# Substitutions in a nanobody directed at a THAP domain

The surface covered by the nanobody is made of strands, connecting loops and a small helical patch, and it mixes hydrophobic side chains with polar and charged ones. It belongs to a THAP-type domain-containing protein from Oopsacas minuta. All structures and binding outcomes here are computed predictions, with no measurements behind them.

Target sequence: MPNTCSAPGCRSNYSGEPYTPVFRLPSNSELREKWLRALHREDIEDLINAFVCSNHFRTEDVITEIDVPQPDGSLQQISRRPILHKNAVSCLLPSCPKYPSSSLECI

Starting nanobody sequence: QVQLQESGGGLVQPGGSLRLSCAASGSSFHIFNMGWYRQVPGKERELVATILLNGRTNFADSARGRFTISRGNAKNTVYLQMNNLKPEDTAVYYCWSLNLGDYLYETWGQGTQVTVSS

Co-folded model of the target and the binder:
Amino acid sequence: MPNTCSAPGCRSNYSGEPYTPVFRLPSNSELREKWLRALHREDIEDLINAFVCSNHFRTEDVITEIDVPQPDGSLQQISRRPILHKNAVSCLLPSCPKYPSSSLECI
Amino acid sequence: QVQLQESGGGLVQPGGSLRLSCAASGSSFHIFNMGWYRQVPGKERELVATILLNGRTNFADSARGRFTISRGNAKNTVYLQMNNLKPEDTAVYYCWSLNLGDYLYETWGQGTQVTVSS
Repeated sequence: MPNTCSAPGCRSNYSGEPYTPVFRLPSNSELREKWLRALHREDIEDLINAFVCSNHFRTEDVITEIDVPQPDGSLQQISRRPILHKNAVSCLLPSCPKYPSSSLECI
Repeated sequence: QVQLQESGGGLVQPGGSLRLSCAASGSSFHIFNMGWYRQVPGKERELVATILLNGRTNFADSARGRFTISRGNAKNTVYLQMNNLKPEDTAVYYCWSLNLGDYLYETWGQGTQVTVSS
């Protein structure tokens, strides 16, 4: 059963919905508090089992390909399920953009 | 945080073999790619071997045909089998990993000395 998103009103991964990648809350407490404040979910008690879907992150913060150095000096590009940039912070956007945006609603 | 622990280094005669092990530990991590670097004093670290999560491997020219890299049954352990060792293989060998936890980051082991006497 896929994990659902803790953002208010988000229906990602509910029955009948296409799968949307989810990310566990950060273990770093400072970053985690930024996510919770941005989502207005400081009420969450079970922090270990809370997730936020990819729709609540800026496009540049969601990494779908990575470059891995190889001994011959080349880079092997690997497509992976989405991961977050190191300092990514979740956001509540009326339409969390799939493209870069000048919106500051994130954070 | 992921932590890496190497083992298996030591002294060996030319033509001998060693098997290095690297165990990754830590909570809330997913390791995509691992590899081995080596460093001779006074020189930069050299990437010797990689193993990607999909099982693909690659080797430096100096190691190709003599070294193999594999994962253990759990994907958090990697082995470097070094055969037909030469004095020029003498170095400190470092386990390296590219990790996924809440974000993408590199981790390095503390290193294990390999000495090929001659």

Residues are numbered sequentially along each chain, without an antibody numbering scheme. Each trial alters the baseline, meaning the best design so far. The first baseline is the starting nanobody, which has no reliably modelled position on the target.

Trial 1. Tyrosine in place of Phe32 in CDR1, together with phenylalanine in place of Asn58 in CDR2, decreases predicted affinity. Neither version docks convincingly, so contacts cannot explain the loss or assign it to one substitution.

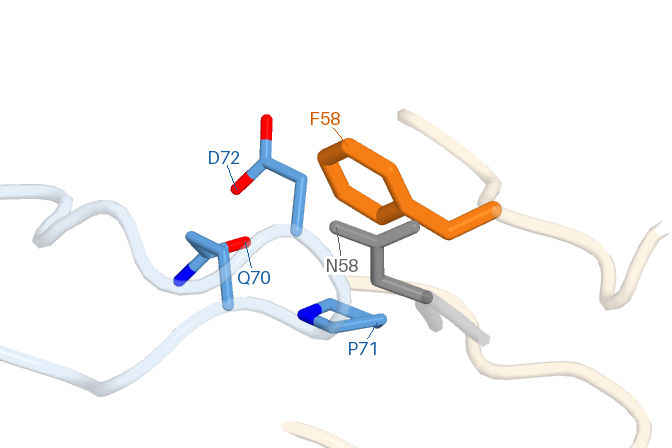
Phenylalanine in place of binder Asn58, with the old side chain gray, the new one orange, and target Gln70, Pro71 and Asp72 blue. These views use one predicted model apiece and draw its polar contacts as dashes; the text counts only contacts that most of the models share.

Trial 2. With valine in place of Leu100 and arginine in place of Asp102, both in CDR3, predicted affinity is about the same. The binding position stays uncertain, so the charge reversal cannot be interpreted structurally. The baseline is retained.

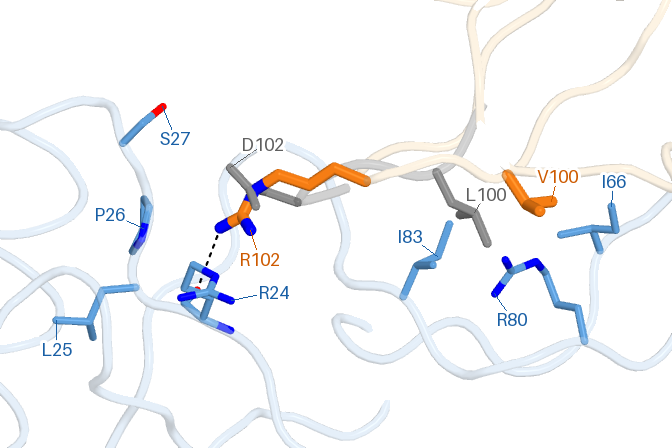
Valine in place of binder Leu100 and arginine in place of Asp102, with target residues including Arg24, Ile66, Arg80 and Ile83.

Trial 3. Alanine in place of Leu104 in CDR3 is expected to hurt binding. The substitution removes most of a hydrophobic side chain, but without a dependable complex no particular lost contact can be identified.

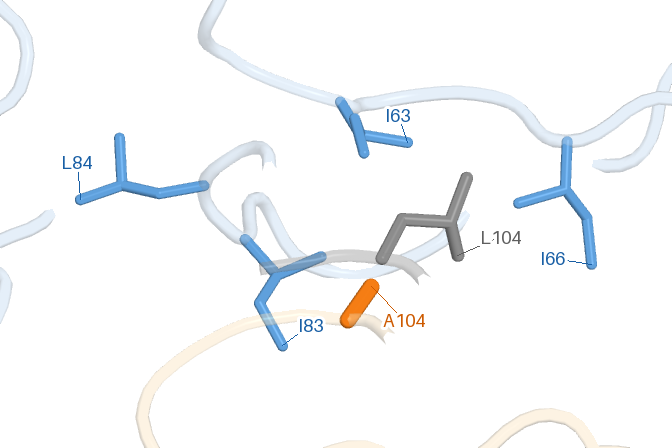
Alanine in place of binder Leu104, with target Ile63, Ile66, Ile83 and Leu84.

Trial 4. The modelled interaction gets weaker with alanine in place of Leu98 in CDR3. Lost hydrophobic surface is a possible cause, although the placement is again too uncertain to show it.

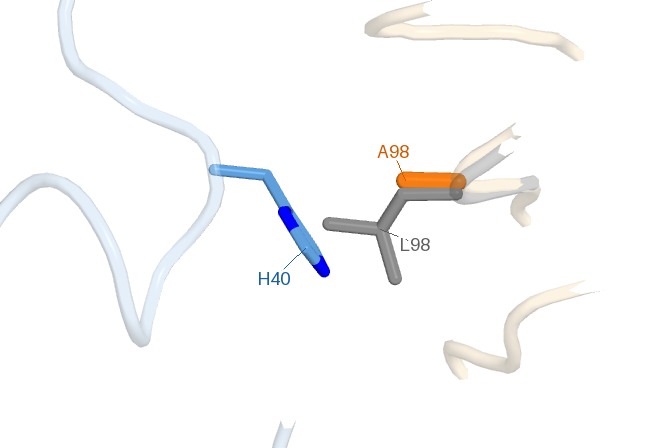
Alanine in place of binder Leu98, with target His40 and the old binder superimposed on the new pose.

Trial 5. Phenylalanine in place of Leu52 in CDR2 and glutamine in place of Asp102 in CDR3 leave predicted affinity essentially unchanged. This variant does settle on the target: Phe52 rests against target Val68, Gln70 and Ile78, while Gln102 grazes target Arg24, Leu25, Ser27, Ile83 and Leu84. The clearer placement brings no predicted gain, and neither substitution is kept.

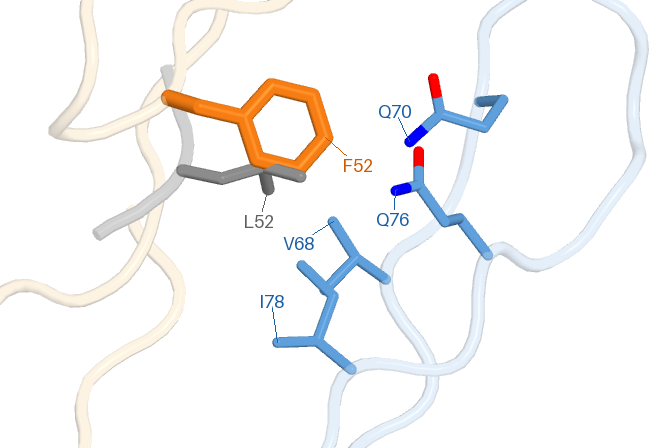
Phenylalanine in place of binder Leu52, with target Val68, Gln70, Gln76 and Ile78.

Trial 6. With tyrosine in place of Phe32 as its only substitution, the nanobody is predicted to bind more weakly. The added hydroxyl is therefore unfavorable by itself and may account for the loss in trial 1. No trustworthy contacts are available to say why.

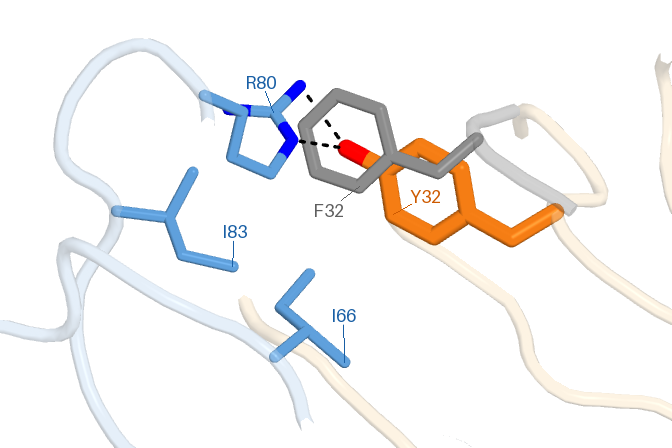
Tyrosine in place of binder Phe32, with target Ile66, Arg80 and Ile83.

Trial 7. Pairing tyrosine in place of Phe32 with lysine in place of Asn58 decreases predicted affinity. The complex remains poorly defined. Since the tyrosine alone also scores below the baseline, this trial says little about the lysine.

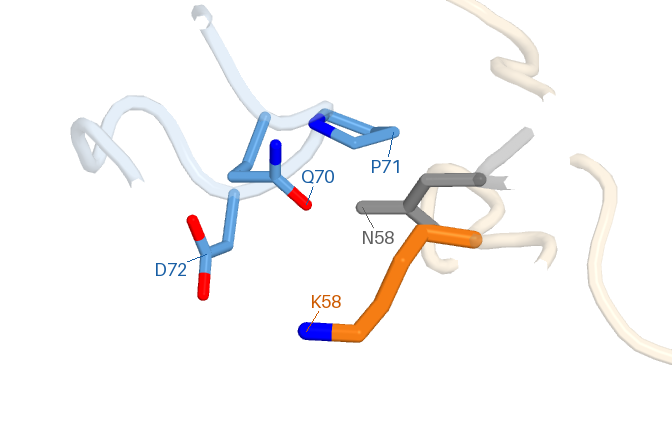
Lysine in place of binder Asn58, with target Gln70, Pro71 and Asp72.

Trial 8. Glycine in place of Asn99 in CDR3 increases predicted affinity. The nanobody now adopts a defined position, in which the backbone of Gly99 forms a hydrogen bond to target Arg80. Glycine has no side chain and allows backbone angles that other residues resist, which may let the loop approach the arginine. This design becomes the baseline.

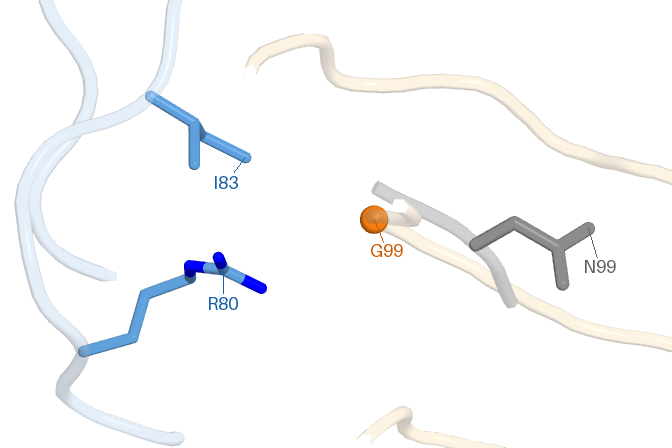
Glycine in place of binder Asn99, with target Arg80 and Ile83.

Trial 9. Isoleucine in place of Leu104 weakens the modelled interaction. In the baseline, the leucine lies against target Ile63, Ile66 and Ile83, and its backbone hydrogen-bonds to that of target Leu84. With isoleucine, the defined placement is lost. Taken with trial 3, this suggests that the site needs both leucine's size and its shape, since alanine is shorter and isoleucine branches closer to the backbone.

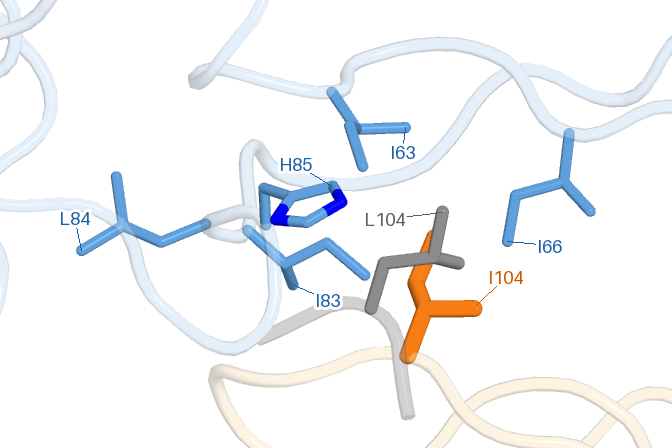
Isoleucine in place of binder Leu104, with target Ile63, Ile66, Ile83, Leu84 and His85.

Trial 10. With threonine in place of Phe32, the nanobody is predicted to bind more tightly. The phenylalanine makes no persistent target contact, whereas threonine hydrogen-bonds to target Arg80. A hydroxyl on a short side chain probably suits this spot better than one at the end of tyrosine's ring. Elsewhere, binder Asn58 gains a hydrogen bond to target Gln70, and binder Leu104 loses contact with target Ile63. Thr32 joins Gly99 in the baseline.

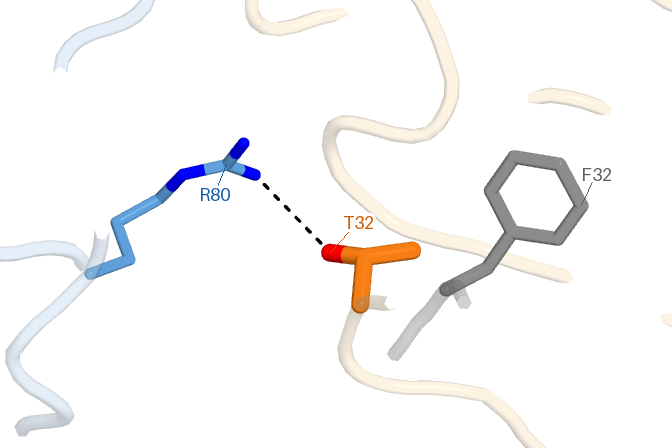
Threonine in place of binder Phe32, with target Arg80.

Trial 11. Phenylalanine in place of Asn58, tested alone, has little effect on predicted affinity. The asparagine hydrogen-bonds to target Gln70 and touches Pro71, while the ring gives up that bond and covers target Gln70, Pro71 and Gln76. Binder Leu104 regains target Ile63, but binder Thr50 and Leu52 lose their packing against target Pro71 and Gln70, respectively. The gains and losses appear to cancel, and Asn58 stays.

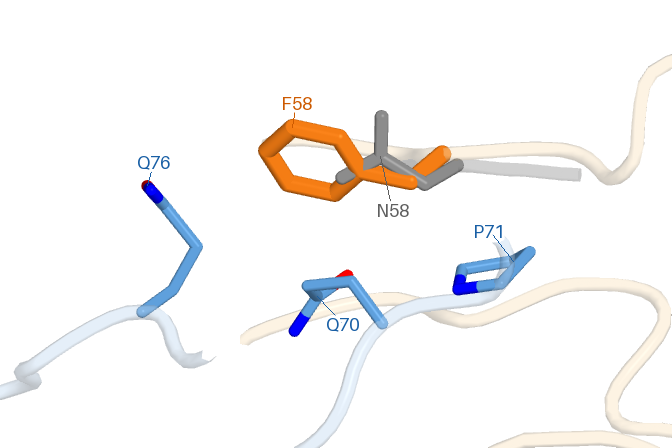
Phenylalanine in place of binder Asn58, with target Gln70, Pro71 and Gln76.

Trial 12. Aspartate in place of Ser27 and tyrosine in place of Ser28, both in CDR1, strengthen the modelled interaction. Each serine only brushes target Arg24. Asp27 now forms a salt bridge with that arginine, and Tyr28 lies against both it and target Phe51. A negative charge and an aromatic ring are both natural partners for arginine, although their separate contributions are unresolved. Both enter the baseline.

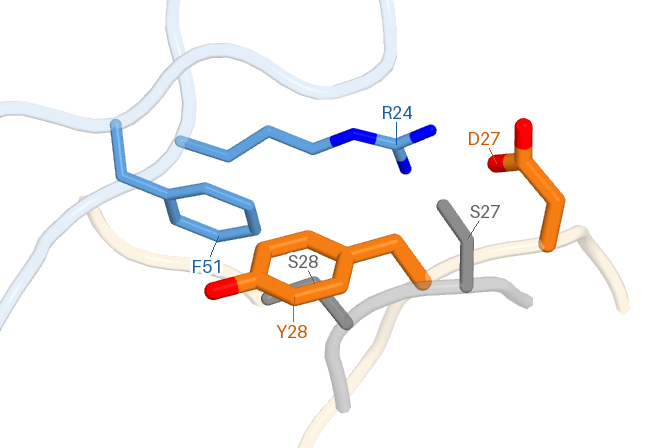
Aspartate in place of binder Ser27 and tyrosine in place of Ser28, with target Arg24 and Phe51.

Trial 13. Predicted affinity holds roughly steady with alanine in place of Thr57 in CDR2. Neither side chain makes a lasting contact with the target. A salt bridge appears between binder Asp102 and target Arg81 without any evident benefit, and the substitution is not kept.

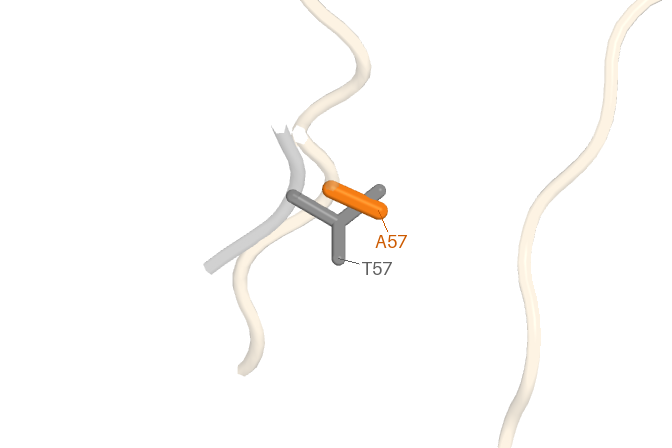
Alanine in place of binder Thr57, with no target residue near enough to draw.

Trial 14. Leucine in place of Phe59 in CDR2 is expected neither to help nor to hurt. Both residues merely skim target Pro71, consistent with a tolerant position at the edge of the interface. The baseline stands.

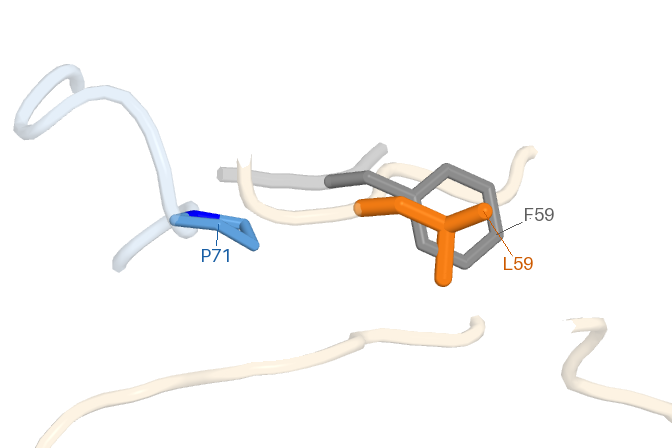
Leucine in place of binder Phe59, with target Pro71.

Trial 15. Phenylalanine in place of Leu98 sharply decreases predicted affinity. The ring keeps the leucine's contacts with target Ile66 and Val68 and adds Pro69, and the bridge from binder Asp102 to target Arg81 appears. In CDR1, however, Asp27 loses its salt bridge to target Arg24, Tyr28 leaves target Phe51, and His30 no longer packs against target Arg81. The larger side chain may shift the whole nanobody. Alanine also fares poorly here in trial 4, suggesting a preference for intermediate size.

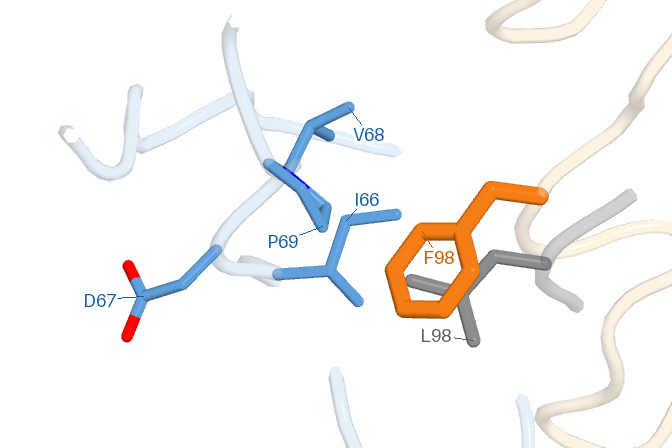
Phenylalanine in place of binder Leu98, with target Ile66, Asp67, Val68 and Pro69.

Trial 16. With threonine in place of Gly101 in CDR3, the nanobody is predicted to bind much more weakly. Local contact is marginal in both cases, with target Arg80 and Ile83 before and Arg81 and Ile83 after. The larger changes lie elsewhere: binder Asp27 loses its bridge to target Arg24, binder Tyr28 leaves target Phe51, and binder Tyr103 loses its hydrogen bond to target Trp35. Gaining the Asp102 bridge to target Arg81 and Leu104 packing against target Ile63 does not compensate. The loop probably needs glycine's flexibility to keep its shape.

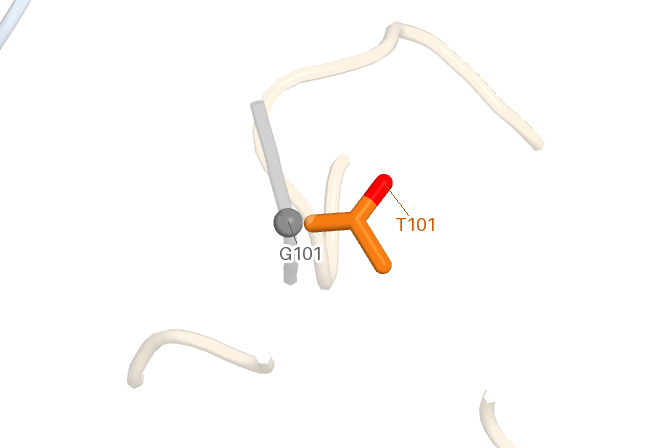
Threonine in place of binder Gly101, with no target residue within drawing range.

Trial 17. The modelled interaction gets far weaker with leucine in place of Thr32 in CDR1 and isoleucine in place of Leu53 in CDR2. Leu32 touches target Arg80 but cannot supply the threonine's hydrogen bond, and Ile53 only grazes target Ile78 and Arg80, against which Leu53 packs. Binder Asp27 and Tyr28 lose their salt bridge and packing at target Arg24 and Phe51, although binder Leu104 regains target Ile63. Either substitution, or both, could be responsible.

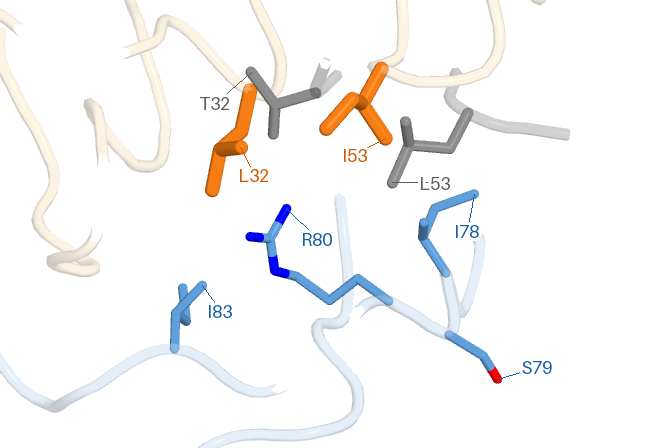
Leucine in place of binder Thr32 and isoleucine in place of Leu53, with target Ile78, Ser79, Arg80 and Ile83.

The best design overall is that of trial 12, carrying Asp27, Tyr28, Thr32 and Gly99. It is predicted to bind far more tightly than the starting nanobody, and its interface is modelled with confidence.

Final nanobody sequence: QVQLQESGGGLVQPGGSLRLSCAASGDYFHITNMGWYRQVPGKERELVATILLNGRTNFADSARGRFTISRGNAKNTVYLQMNNLKPEDTAVYYCWSLGLGDYLYETWGQGTQVTVSS

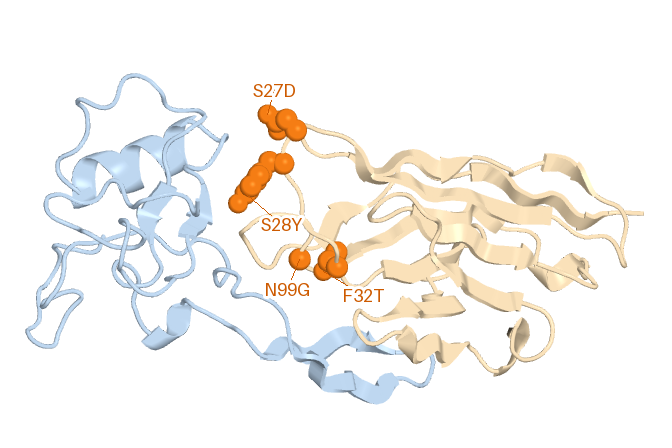
The final complex, with the target pale blue, the binder pale orange and side chains that differ from the start as orange spheres.

For this target, the predictions favor a binder that engages two arginines. Target Arg24 and nearby Phe51 suit an acidic and aromatic pair at binder positions 27 and 28. Target Arg80 suits a small hydroxyl-bearing side chain at position 32 and the backbone of a glycine at 99. Leucines at binder positions 98 and 104 are favored for the hydrophobic patch of target Ile66, Val68 and Ile83.

Other modelled contacts are never tested by isolated substitution. Binder Tyr103 sits among target Pro26, Leu31, Trp35 and Leu84 and hydrogen-bonds to the tryptophan, while binder Tyr105 hydrogen-bonds to target Asn87. Binder Leu47, Thr50, Leu52, Leu53 and Trp96 cover parts of the target segment from Val68 to Arg80.

Binder positions 57, 58 and 59 tolerate the single substitutions tried. The predictions argue against an aromatic ring at 32, alanine or phenylalanine at 98, threonine at 101, and alanine or isoleucine at 104. They also argue against changes that disturb the hold of CDR1 on target Arg24 and Phe51, which loosens in every large loss of predicted affinity.